# Antibody substitutions against a bacterial cupin type-2 domain-containing protein

Target: MNFEVMHFSKVEENEVVMEGVKNTFIRWLIIGPNFAMRMFRVKPGGYTPYHSHDWEHEVFILKGKVKIRCGDKEETGEKDYFAYIPPNTKHQFINIGEEEAVFLCIIPDKGVKK

Starting antibody Fv, with each chain numbered sequentially: VH: QVQLQQSDAELVKPGASVKISCKASGYNFTKNYIHWVKQKPEQGLEWIGYIEADDGETKYNEKFKGKATLTADKSSSTAYMQLNSLTSEDSAVYFCKMSLTHYWGQGTTLTVSS VL: DIVMTQSQKFMSTSLGNRVSVTCKASQNVRISVAWFQQKPGQSPKTLIYSASKRHSGVPDRFTGSGSGTDFTLTINNVQSEDLAEYFCQQDYNYPRTFGGGTKLEIK

Co-folded model of the target and the binder:
């Protein structure tokens, strides 16, 4: 990947279609040699899958009100909140607000489907 | 309305085993962690472990490995803790708890009579 | 294991006063601390989680503060129903561990 600065709206957005997902959309903003940066948009009442995998997430919330389940804990976050999801830990992001939720999610390269 | 109903008080002899139940009602049992906590009279609280109700994943405090066994039955929304090889040190009130930040059961008093 | 220390085992106060219950962690637990209230003969009740977030239905006279190793539960305008023992707990790492408790007396 080469040097690049662009507006996120120029990146194609796709609906995440899989079991246990609702009204969730993803933009793959960056797929670098060590990390991938993704932007999620979740409509009200929508949610990401409740699952685990052997890579971590680093998350920053840009908009909306999100309930985050992670292992035996759950927390609510909103604009300017960050979250860390350890590897091998069940997690889910749920939009509990009345507007769209938007957050960045950074994963290591091994989490990029190859 | 979420409720956690624990089984009745137990009076048992040293060397026996006991199985304490914790039945959840009023919410989704399968997306929760059920924690177990020990409290001896006029003493602090000790975390025993948890069970994840959906897939049966457990984690134990090392002090209770071999002493406590956690199981769950999704069809009855009931979590169980079995205590083995009972001694007077096991006499306590035992609580179940739905996640670390939510509702507690009423407690089950275990008396191990020497 | 992370040791949670509540140095004040007993505290006495009067109705309407402000009281602060302290808790010290043996290592940095960031904001991963909860506070519980246990009234005589009852199970514990969650008051505060994530150091400062009030659990549903908890009166706003209960506030939590702190980060890292030093945490405080403050009870403003103490009421008679606040007669209880108060416990802190860390949920930063396993095993989860509790403070030894602080018993609050009114009067």
């Amino acid at each position: 990947m080469n040097f690049e600065v662009m507006h996120f709206s120029k990146v194609e957005e796709n609906e995440v279609v899989m079991e246990g997902v609702k009204n969730t959309f993803i933009r793959w903003l960056i797929i670098g040699p060590n990390f991938a940066m993704r932007m999620f948009r979740v409509k009200p009442g929508g949610y990401t899958p409740y699952h685990s995998h052997d890579w971590e997430h680093e998350v920053f919330i840009l908009k909306g009100k999100v309930k985050i389940r992670c292992g035996d804990k759950e927390e609510t976050g909103e604009k300017d909140y960050f979250a860390y999801i350890p590897p091998n830990t069940k997690h889910q992001f749920i939009n509990i607000g009345e507007e769209e939720a938007v957050f960045l999610c950074i994963i290591p390269d091994k989490g990029v489907k190859k | 309305q979420v409720q956690l109903q624990q089984s009745d008080a137990e009076l048992v002899k040293p060397g026996a085993s006991v199985k304490i139940s914790c039945k959840a009602s009023g919410y989704n049992f399968t997306k929760n962690y059920i924690h177990w906590v020990k409290q001896k009279p006029e003493q602090g609280l000790e975390w025993i472990g948890y069970i994840e109700a959906d897939d049966g994943e457990t984690k134990y405090n090392e002090k209770f490995k071999g002493k406590a066994t956690l199981t769950a039955d999704k069809s009855s929304s009931t979590a169980y803790m079995q205590l083995n090889s009972l001694t007077s040190e096991d006499s306590a009130v035992y609580f179940c708890k739905m996640s670390l930040t939510h509702y507690w059961g009423q407690g089950t008093t275990l008396t191990v009579s020497s | 294991d992370i040791v949670m220390t509540q140095s004040q085992k007993f505290m006495s106060t009067s109705l309407g006063n402000r009281v602060s219950v302290t808790c010290k962690a043996s290592q940095n637990v960031r904001i991963s601390v909860a506070w519980f209230q246990q009234k005589p003969g009852q199970s514990p009740k969650t008051l505060i989680y994530s150091a400062s977030k009030r659990h549903s239905g908890v009166p706003d006279r209960f506030t939590g503060s702190g980060s890292g190793t030093d945490f405080t539960l403050t009870i403003n305008n103490v009421q008679s129903e606040d007669l209880a023992e108060y416990f802190c707990q860390q949920d930063y790492n396993y095993p989860r561990t509790f403070g030894g408790g602080t018993k609050l007396e009114i009067k």

All structures and binding effects below, however plausible, were computed rather than measured.

## Step 1

Leucine was put in place of heavy-chain Tyr33, which lay against target loop residues Gly71 and Asp72. The predicted association deteriorated sharply, and the parent was kept. No reliable complex emerged, suggesting that leucine could not replace the broad ring against this loop.

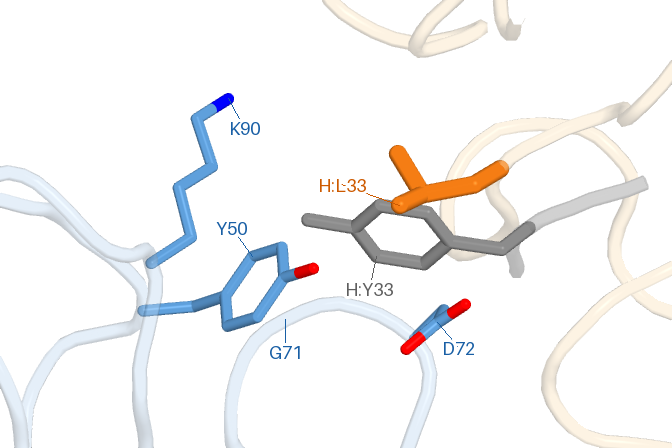
Leucine in place of heavy-chain Tyr33 near target Gly71 and Asp72, with the old side chain gray, the new orange and the target blue. Dashes in these pictures mark polar contacts in a single prediction; the text goes by what most predictions agree on, which may be fewer bonds.

## Step 2

Glutamine replaced heavy-chain Glu52, a salt-bridge partner of target Lys90, and tryptophan replaced heavy-chain Leu100 in CDR-H3, which grazed target Asp72. The predicted effect on binding was favorable, and both were carried forward.

Trp100 packed against target Tyr50, Arg69, Asp72, Lys73 and Glu74 and hydrogen-bonded to the Gly71 backbone. Gln52 only brushed target Tyr50 and Lys90, and heavy-chain Asp54 lost its Lys90 salt bridge. The added packing may have outweighed the lost charge pairs.

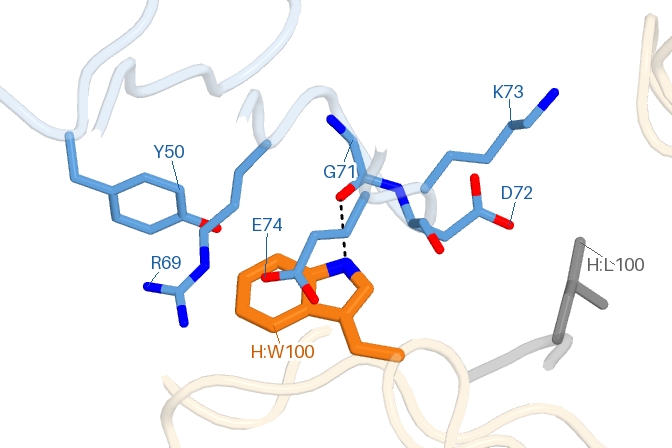
Tryptophan in place of heavy-chain Leu100 near target Arg69 and Gly71 to Glu74, with the parent superposed on the new pose.

## Step 3

Aspartate replaced both heavy-chain Gln52, marginally touching target Tyr50 and Lys90, and light-chain Arg96, salt-bridged to target Asp72. The pair was predicted to weaken affinity greatly and was discarded. No dependable pose was found. An acid facing Asp72 could have been repulsive, although neither substitution was tested alone.

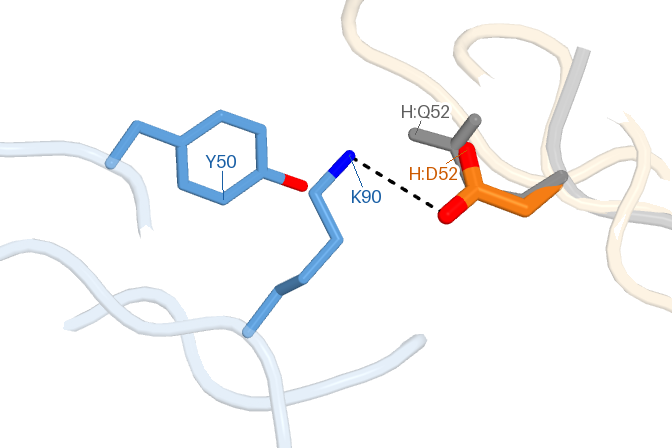
Aspartate in place of heavy-chain Gln52, with target Tyr50 and Lys90.

## Step 4

Asparagine was put in place of light-chain Arg30, which skimmed target Phe82. Modelled with the target, the variant seemed a weaker binder, so the parent remained. Asn30 made no lasting contact, but so small a change hardly explained the decline.

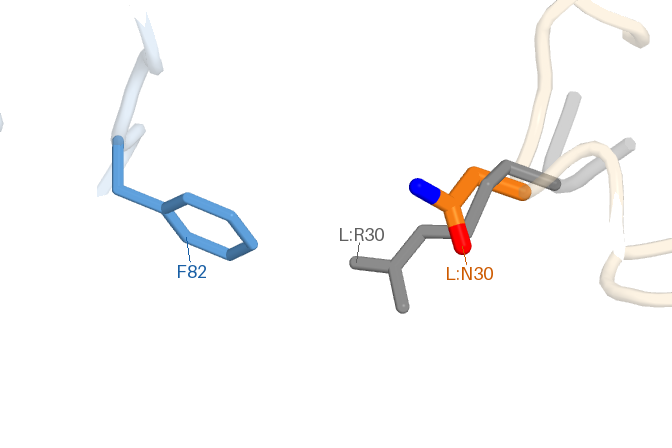
Asparagine in place of light-chain Arg30, with target Phe82.

## Step 5

Valine replaced the same Arg30, and asparagine replaced light-chain Ser50, which hydrogen-bonded to target Glu75. The prediction indicated a large loss in affinity, and both were dropped. Without a credible pose, their contributions could not be separated.

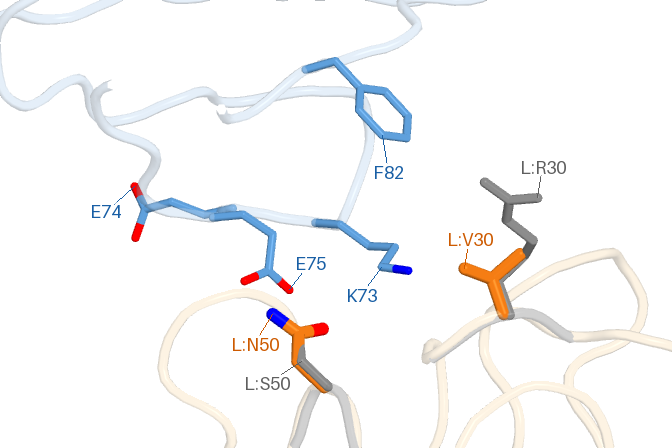
Valine and asparagine in place of light-chain Arg30 and Ser50, superposed on the parent's pose near target Glu75 and Phe82.

## Step 6

Arginine was put in place of heavy-chain Lys31, which had no persistent target contact in the parent. The modelled association improved, and the variant became the parent. Arg31 packed against target Tyr50, plausibly because its flat guanidinium group suited an aromatic ring.

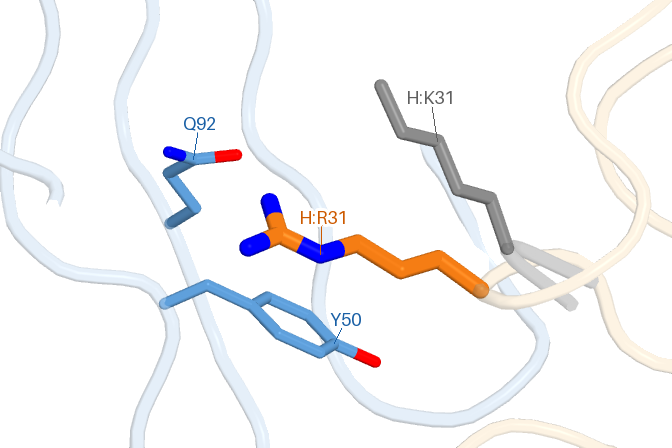
Arginine in place of heavy-chain Lys31, with target Tyr50 and Gln92.

## Step 7

Leucine replaced heavy-chain Ser99, which packed against target Asp72 and hydrogen-bonded to its backbone, and light-chain Tyr94, also hydrogen-bonded to Asp72. The computed effect on binding was strongly unfavorable, and the parent stood.

Leu99 still touched Asp72, but Leu94 disengaged and both hydrogen bonds vanished. Heavy-chain Gln52 and Glu57 lost bonds to target Lys90, and Trp100 left target Tyr50. Bulk at position 99 may have displaced the interface.

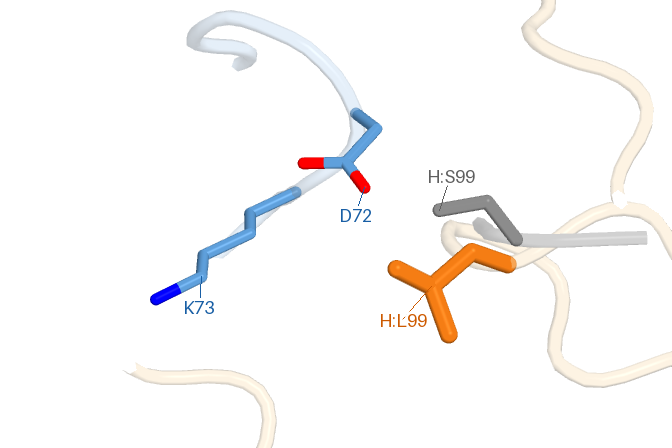
Leucine in place of heavy-chain Ser99, with target Asp72 and Lys73.

## Step 8

Arginine was put in place of light-chain Ser32, which hydrogen-bonded to target Lys73. This was predicted to weaken affinity severely and was not retained. No trustworthy complex formed. A long cation may have been poorly accommodated with target Lys73 and the parent's light-chain Arg96 at the same interface.

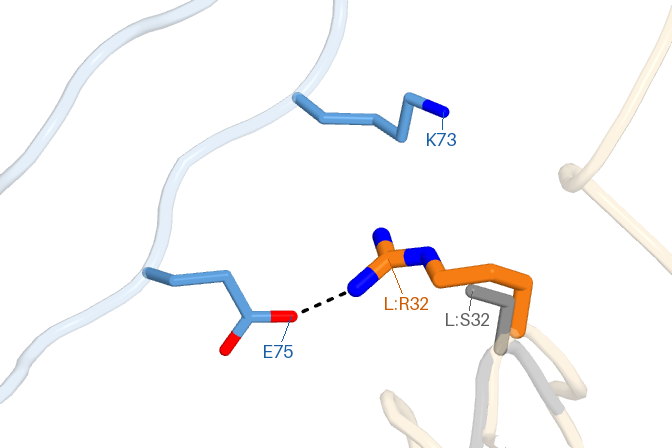
Arginine in place of light-chain Ser32, with target Lys73 and Glu75.

## Step 9

Tryptophan was put in place of light-chain Tyr94, the hydrogen-bond partner of target Asp72. The modelled variant seemed much the same as a binder, and the parent was kept. Trp94 packed against Asp72, perhaps offsetting the lost bond. Heavy-chain Tyr50 meanwhile left Asp72, and light-chain Lys53 lost its hydrogen bond to the target Thr76 backbone.

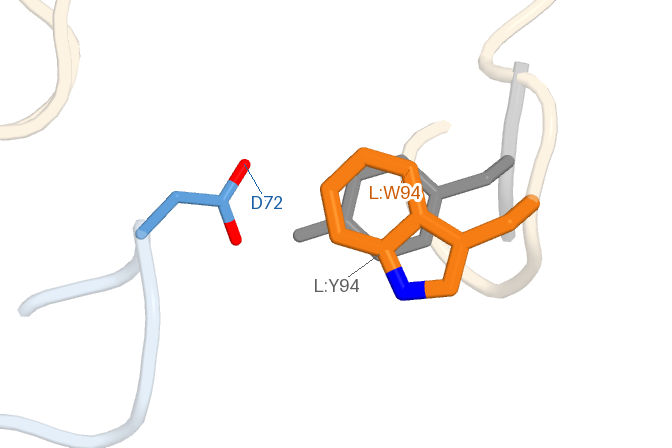
Tryptophan in place of light-chain Tyr94, with target Asp72.

## Step 10

The light chain received threonine in place of Ser32, asparagine in place of Ser50 and tyrosine in place of Lys53. The serines had hydrogen-bonded to target Lys73 and Glu75 respectively, while Lys53 had engaged Glu75 and the Thr76 backbone. A large loss in affinity was predicted, and none was kept. The pose was uncertain, possibly because several polar links to one target strand were disturbed together.

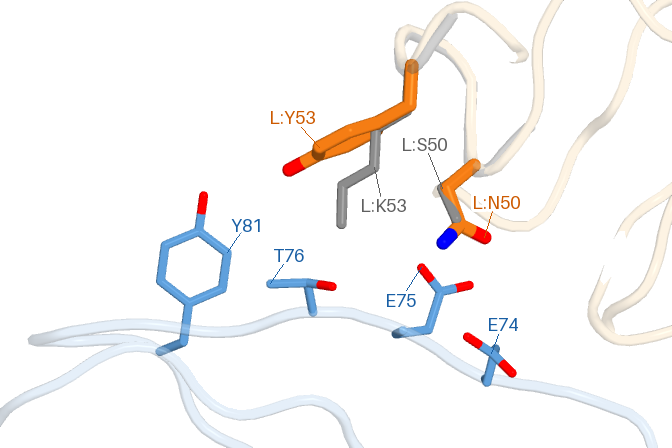
Tyrosine and asparagine in place of light-chain Lys53 and Ser50, superposed on the parent's pose near target Glu75 and Thr76.

## Step 11

Alanine replaced heavy-chain Ser99, arginine replaced light-chain Ser32, and tyrosine replaced light-chain Arg96. Ser99 and Arg96 had bonded to target Asp72, and Ser32 to Lys73. The predicted association improved, and all three entered the parent.

Ala99 and Tyr96 packed against Asp72, and Tyr96 hydrogen-bonded to both Asp72 and Lys73. Arg32 lay along Lys73 and formed a salt bridge with target Glu75. The light-chain Asp91 salt bridge to Lys73 was lost, as were the contacts of light-chain Lys53 with target Thr76 and heavy-chain Trp100 with target Tyr50. Since Arg32 alone had fared badly, its value evidently depended on its companions, perhaps on removal of the charge at position 96.

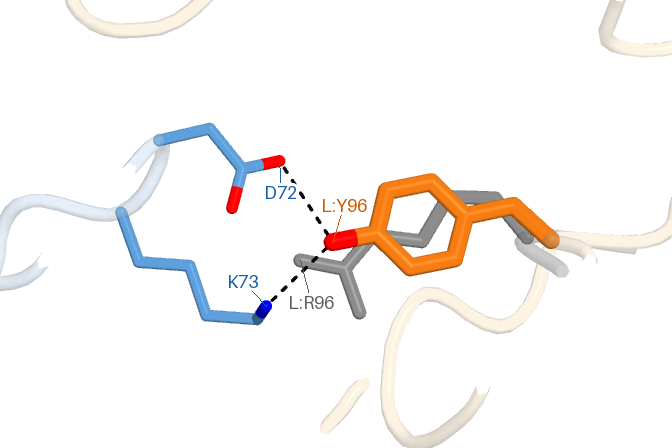
Tyrosine in place of light-chain Arg96, with target Asp72 and Lys73.

## Step 12

Tryptophan replaced heavy-chain Asp54, which grazed target Tyr50, and proline replaced light-chain Ser50, hydrogen-bonded to target Glu75. The computed effect on binding was about neutral, and neither was adopted. Trp54 packed against target Tyr50 and Lys90, and Pro50 against Glu75, but light-chain Lys53 lost its Glu75 salt bridge. New packing may have balanced lost polar bonds.

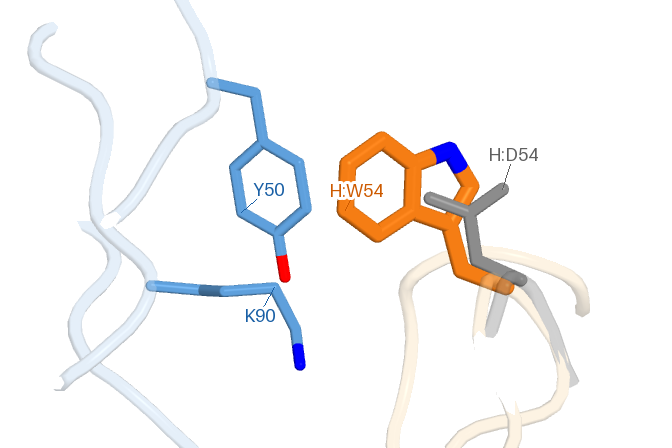
Tryptophan in place of heavy-chain Asp54, with target Tyr50 and Lys90.

## Step 13

Leucine was restored in place of heavy-chain Trp100, which spanned target Arg69 and Gly71 to Glu74. This weakened the predicted affinity, so tryptophan stayed. Leu100 reached only Lys73 and Glu74, and heavy-chain Arg31 came close to the like charge of Arg69. This isolated reversal suggested that the indole's breadth and backbone hydrogen bond mattered.

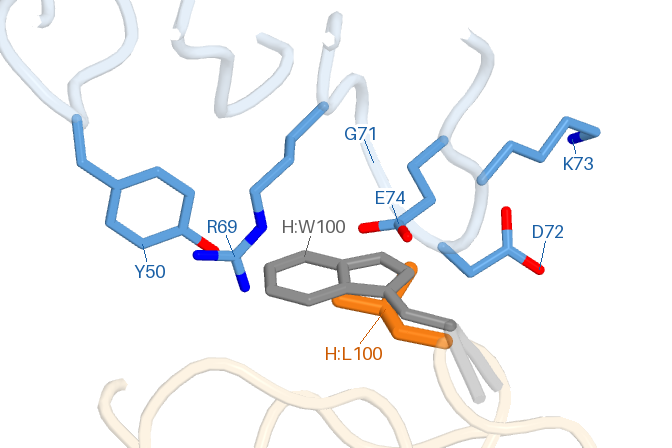
Leucine in place of heavy-chain Trp100, with target Arg69 and Gly71 to Glu74.

## Step 14

Histidine was put in place of light-chain Arg32, which contacted target Lys73 and Glu75. The modelled variant appeared a weaker binder and was set aside. His32 scarcely reached Lys73, and heavy-chain Tyr50 left target Asp72. Histidine probably lacked the length and charge to pair with Glu75.

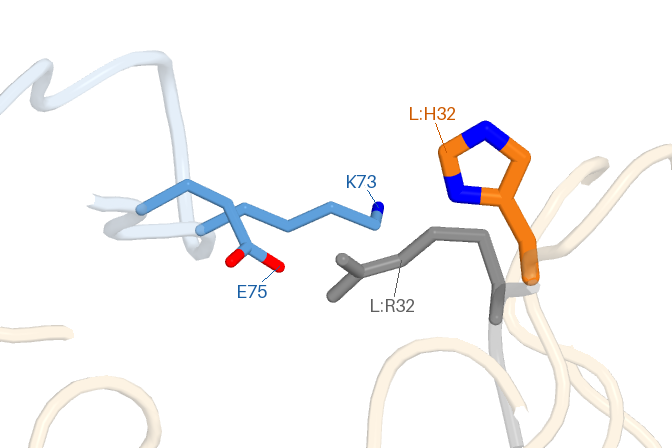
Histidine in place of light-chain Arg32, with target Lys73 and Glu75.

## Step 15

Glutamate replaced heavy-chain Arg31, which rested on target Tyr50. Leucine again replaced the broadly packed heavy-chain Trp100, and serine replaced light-chain Arg32, the partner of target Lys73 and Glu75. The prediction pointed to a large loss in affinity, and the parent was retained.

Glu31 gained a salt bridge to target Arg69 and a backbone hydrogen bond to target Tyr50, and light-chain Asp91 regained its Lys73 salt bridge. However, Leu100 covered only Asp72 and Lys73, Ser32 hardly touched Lys73, and heavy-chain Tyr50 and Gln52 lost contacts. The new charge pairs apparently could not compensate.

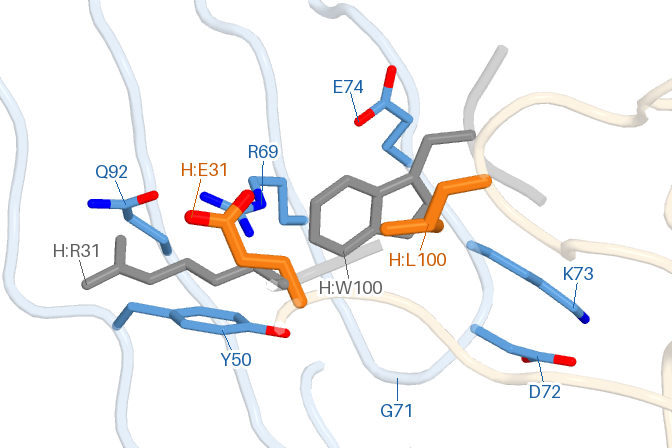
Glutamate and leucine in place of heavy-chain Arg31 and Trp100, with target Tyr50, Arg69, Asp72 and Lys73.

## Step 16

Serine was put in place of light-chain Asp91, which packed against target Lys73 and hydrogen-bonded to it through the backbone. The modelled association deteriorated, and aspartate was kept.

Ser91 preserved the backbone bond but not the packing. Heavy-chain Gln52 lost its bond to target Lys90, although heavy-chain Arg31 and Trp100 gained contacts with target Tyr50. Aspartate's size and charge probably suited Lys73 better.

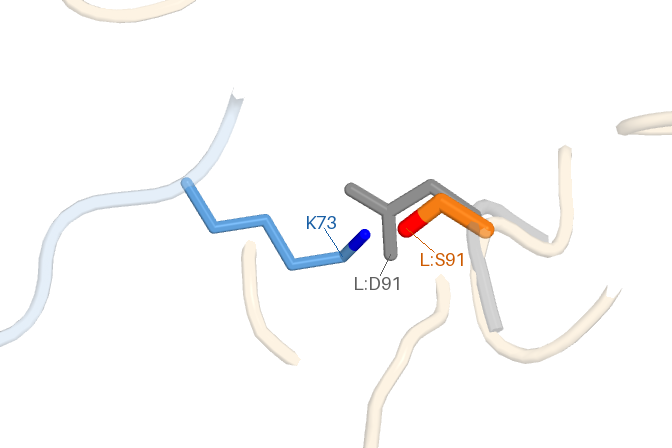
Serine in place of light-chain Asp91, with target Lys73.

## Step 17

Aspartate was put in place of heavy-chain Asn32, which had no stable target contact. The predicted effect on binding was favorable, and the substitution was kept. Asp32 made no stable contact either, so the contacts did not explain the gain.

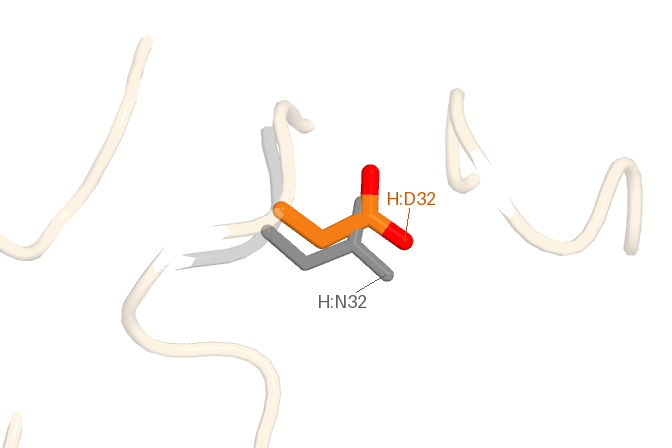
Aspartate in place of heavy-chain Asn32, with no target residue near enough to be drawn.

## The final design and the target's preferences

The best design combined heavy-chain Arg31, Asp32, Gln52, Ala99 and Trp100 with light-chain Arg32 and Tyr96. Its interface was confidently modelled, and its predicted binding far exceeded that of the starting antibody.

Final sequence: VH: QVQLQQSDAELVKPGASVKISCKASGYNFTRDYIHWVKQKPEQGLEWIGYIQADDGETKYNEKFKGKATLTADKSSSTAYMQLNSLTSEDSAVYFCKMAWTHYWGQGTTLTVSS VL: DIVMTQSQKFMSTSLGNRVSVTCKASQNVRIRVAWFQQKPGQSPKTLIYSASKRHSGVPDRFTGSGSGTDFTLTINNVQSEDLAEYFCQQDYNYPYTFGGGTKLEIK

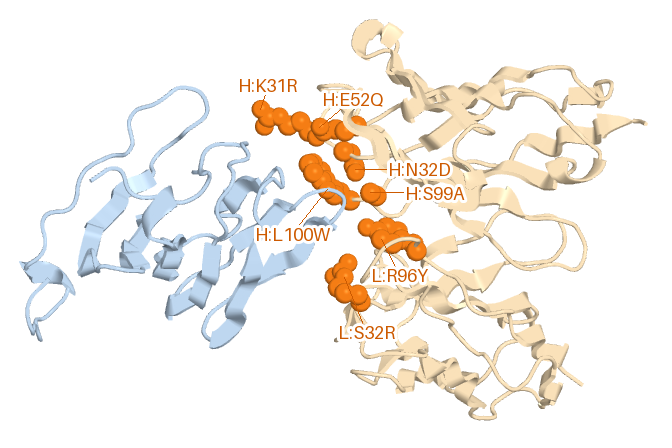
The final complex, with the target pale blue, the antibody pale orange and the changed side chains as orange spheres.

The predictions favored aromatic side chains around target Gly71 to Lys73: heavy-chain Tyr33 and Trp100 for broad packing, and light-chain Tyr96 for hydrogen bonding to both Asp72 and Lys73. Heavy-chain His35, Tyr50 and the small Ala99 completed the enclosure of Asp72.

Around this core, the favored design met target Lys73 with light-chain Asp91, and Glu75 with light-chain Arg32, Ser50 and Lys53. Heavy-chain Gln52, Asp55 and Glu57 engaged target Lys90, and heavy-chain Arg31 covered target Tyr50. Heavy-chain Asp32 was preferred without making contact.

The predictions disfavored leucine at heavy-chain 33 or 100, asparagine at light-chain 30, serine at light-chain 91, and histidine at light-chain 32, where arginine was favored only alongside Ala99 and Tyr96. Heavy-chain Leu99 and light-chain Asn50 and Asp96 appeared only in poorly faring combinations, so they warranted caution without bearing individual blame.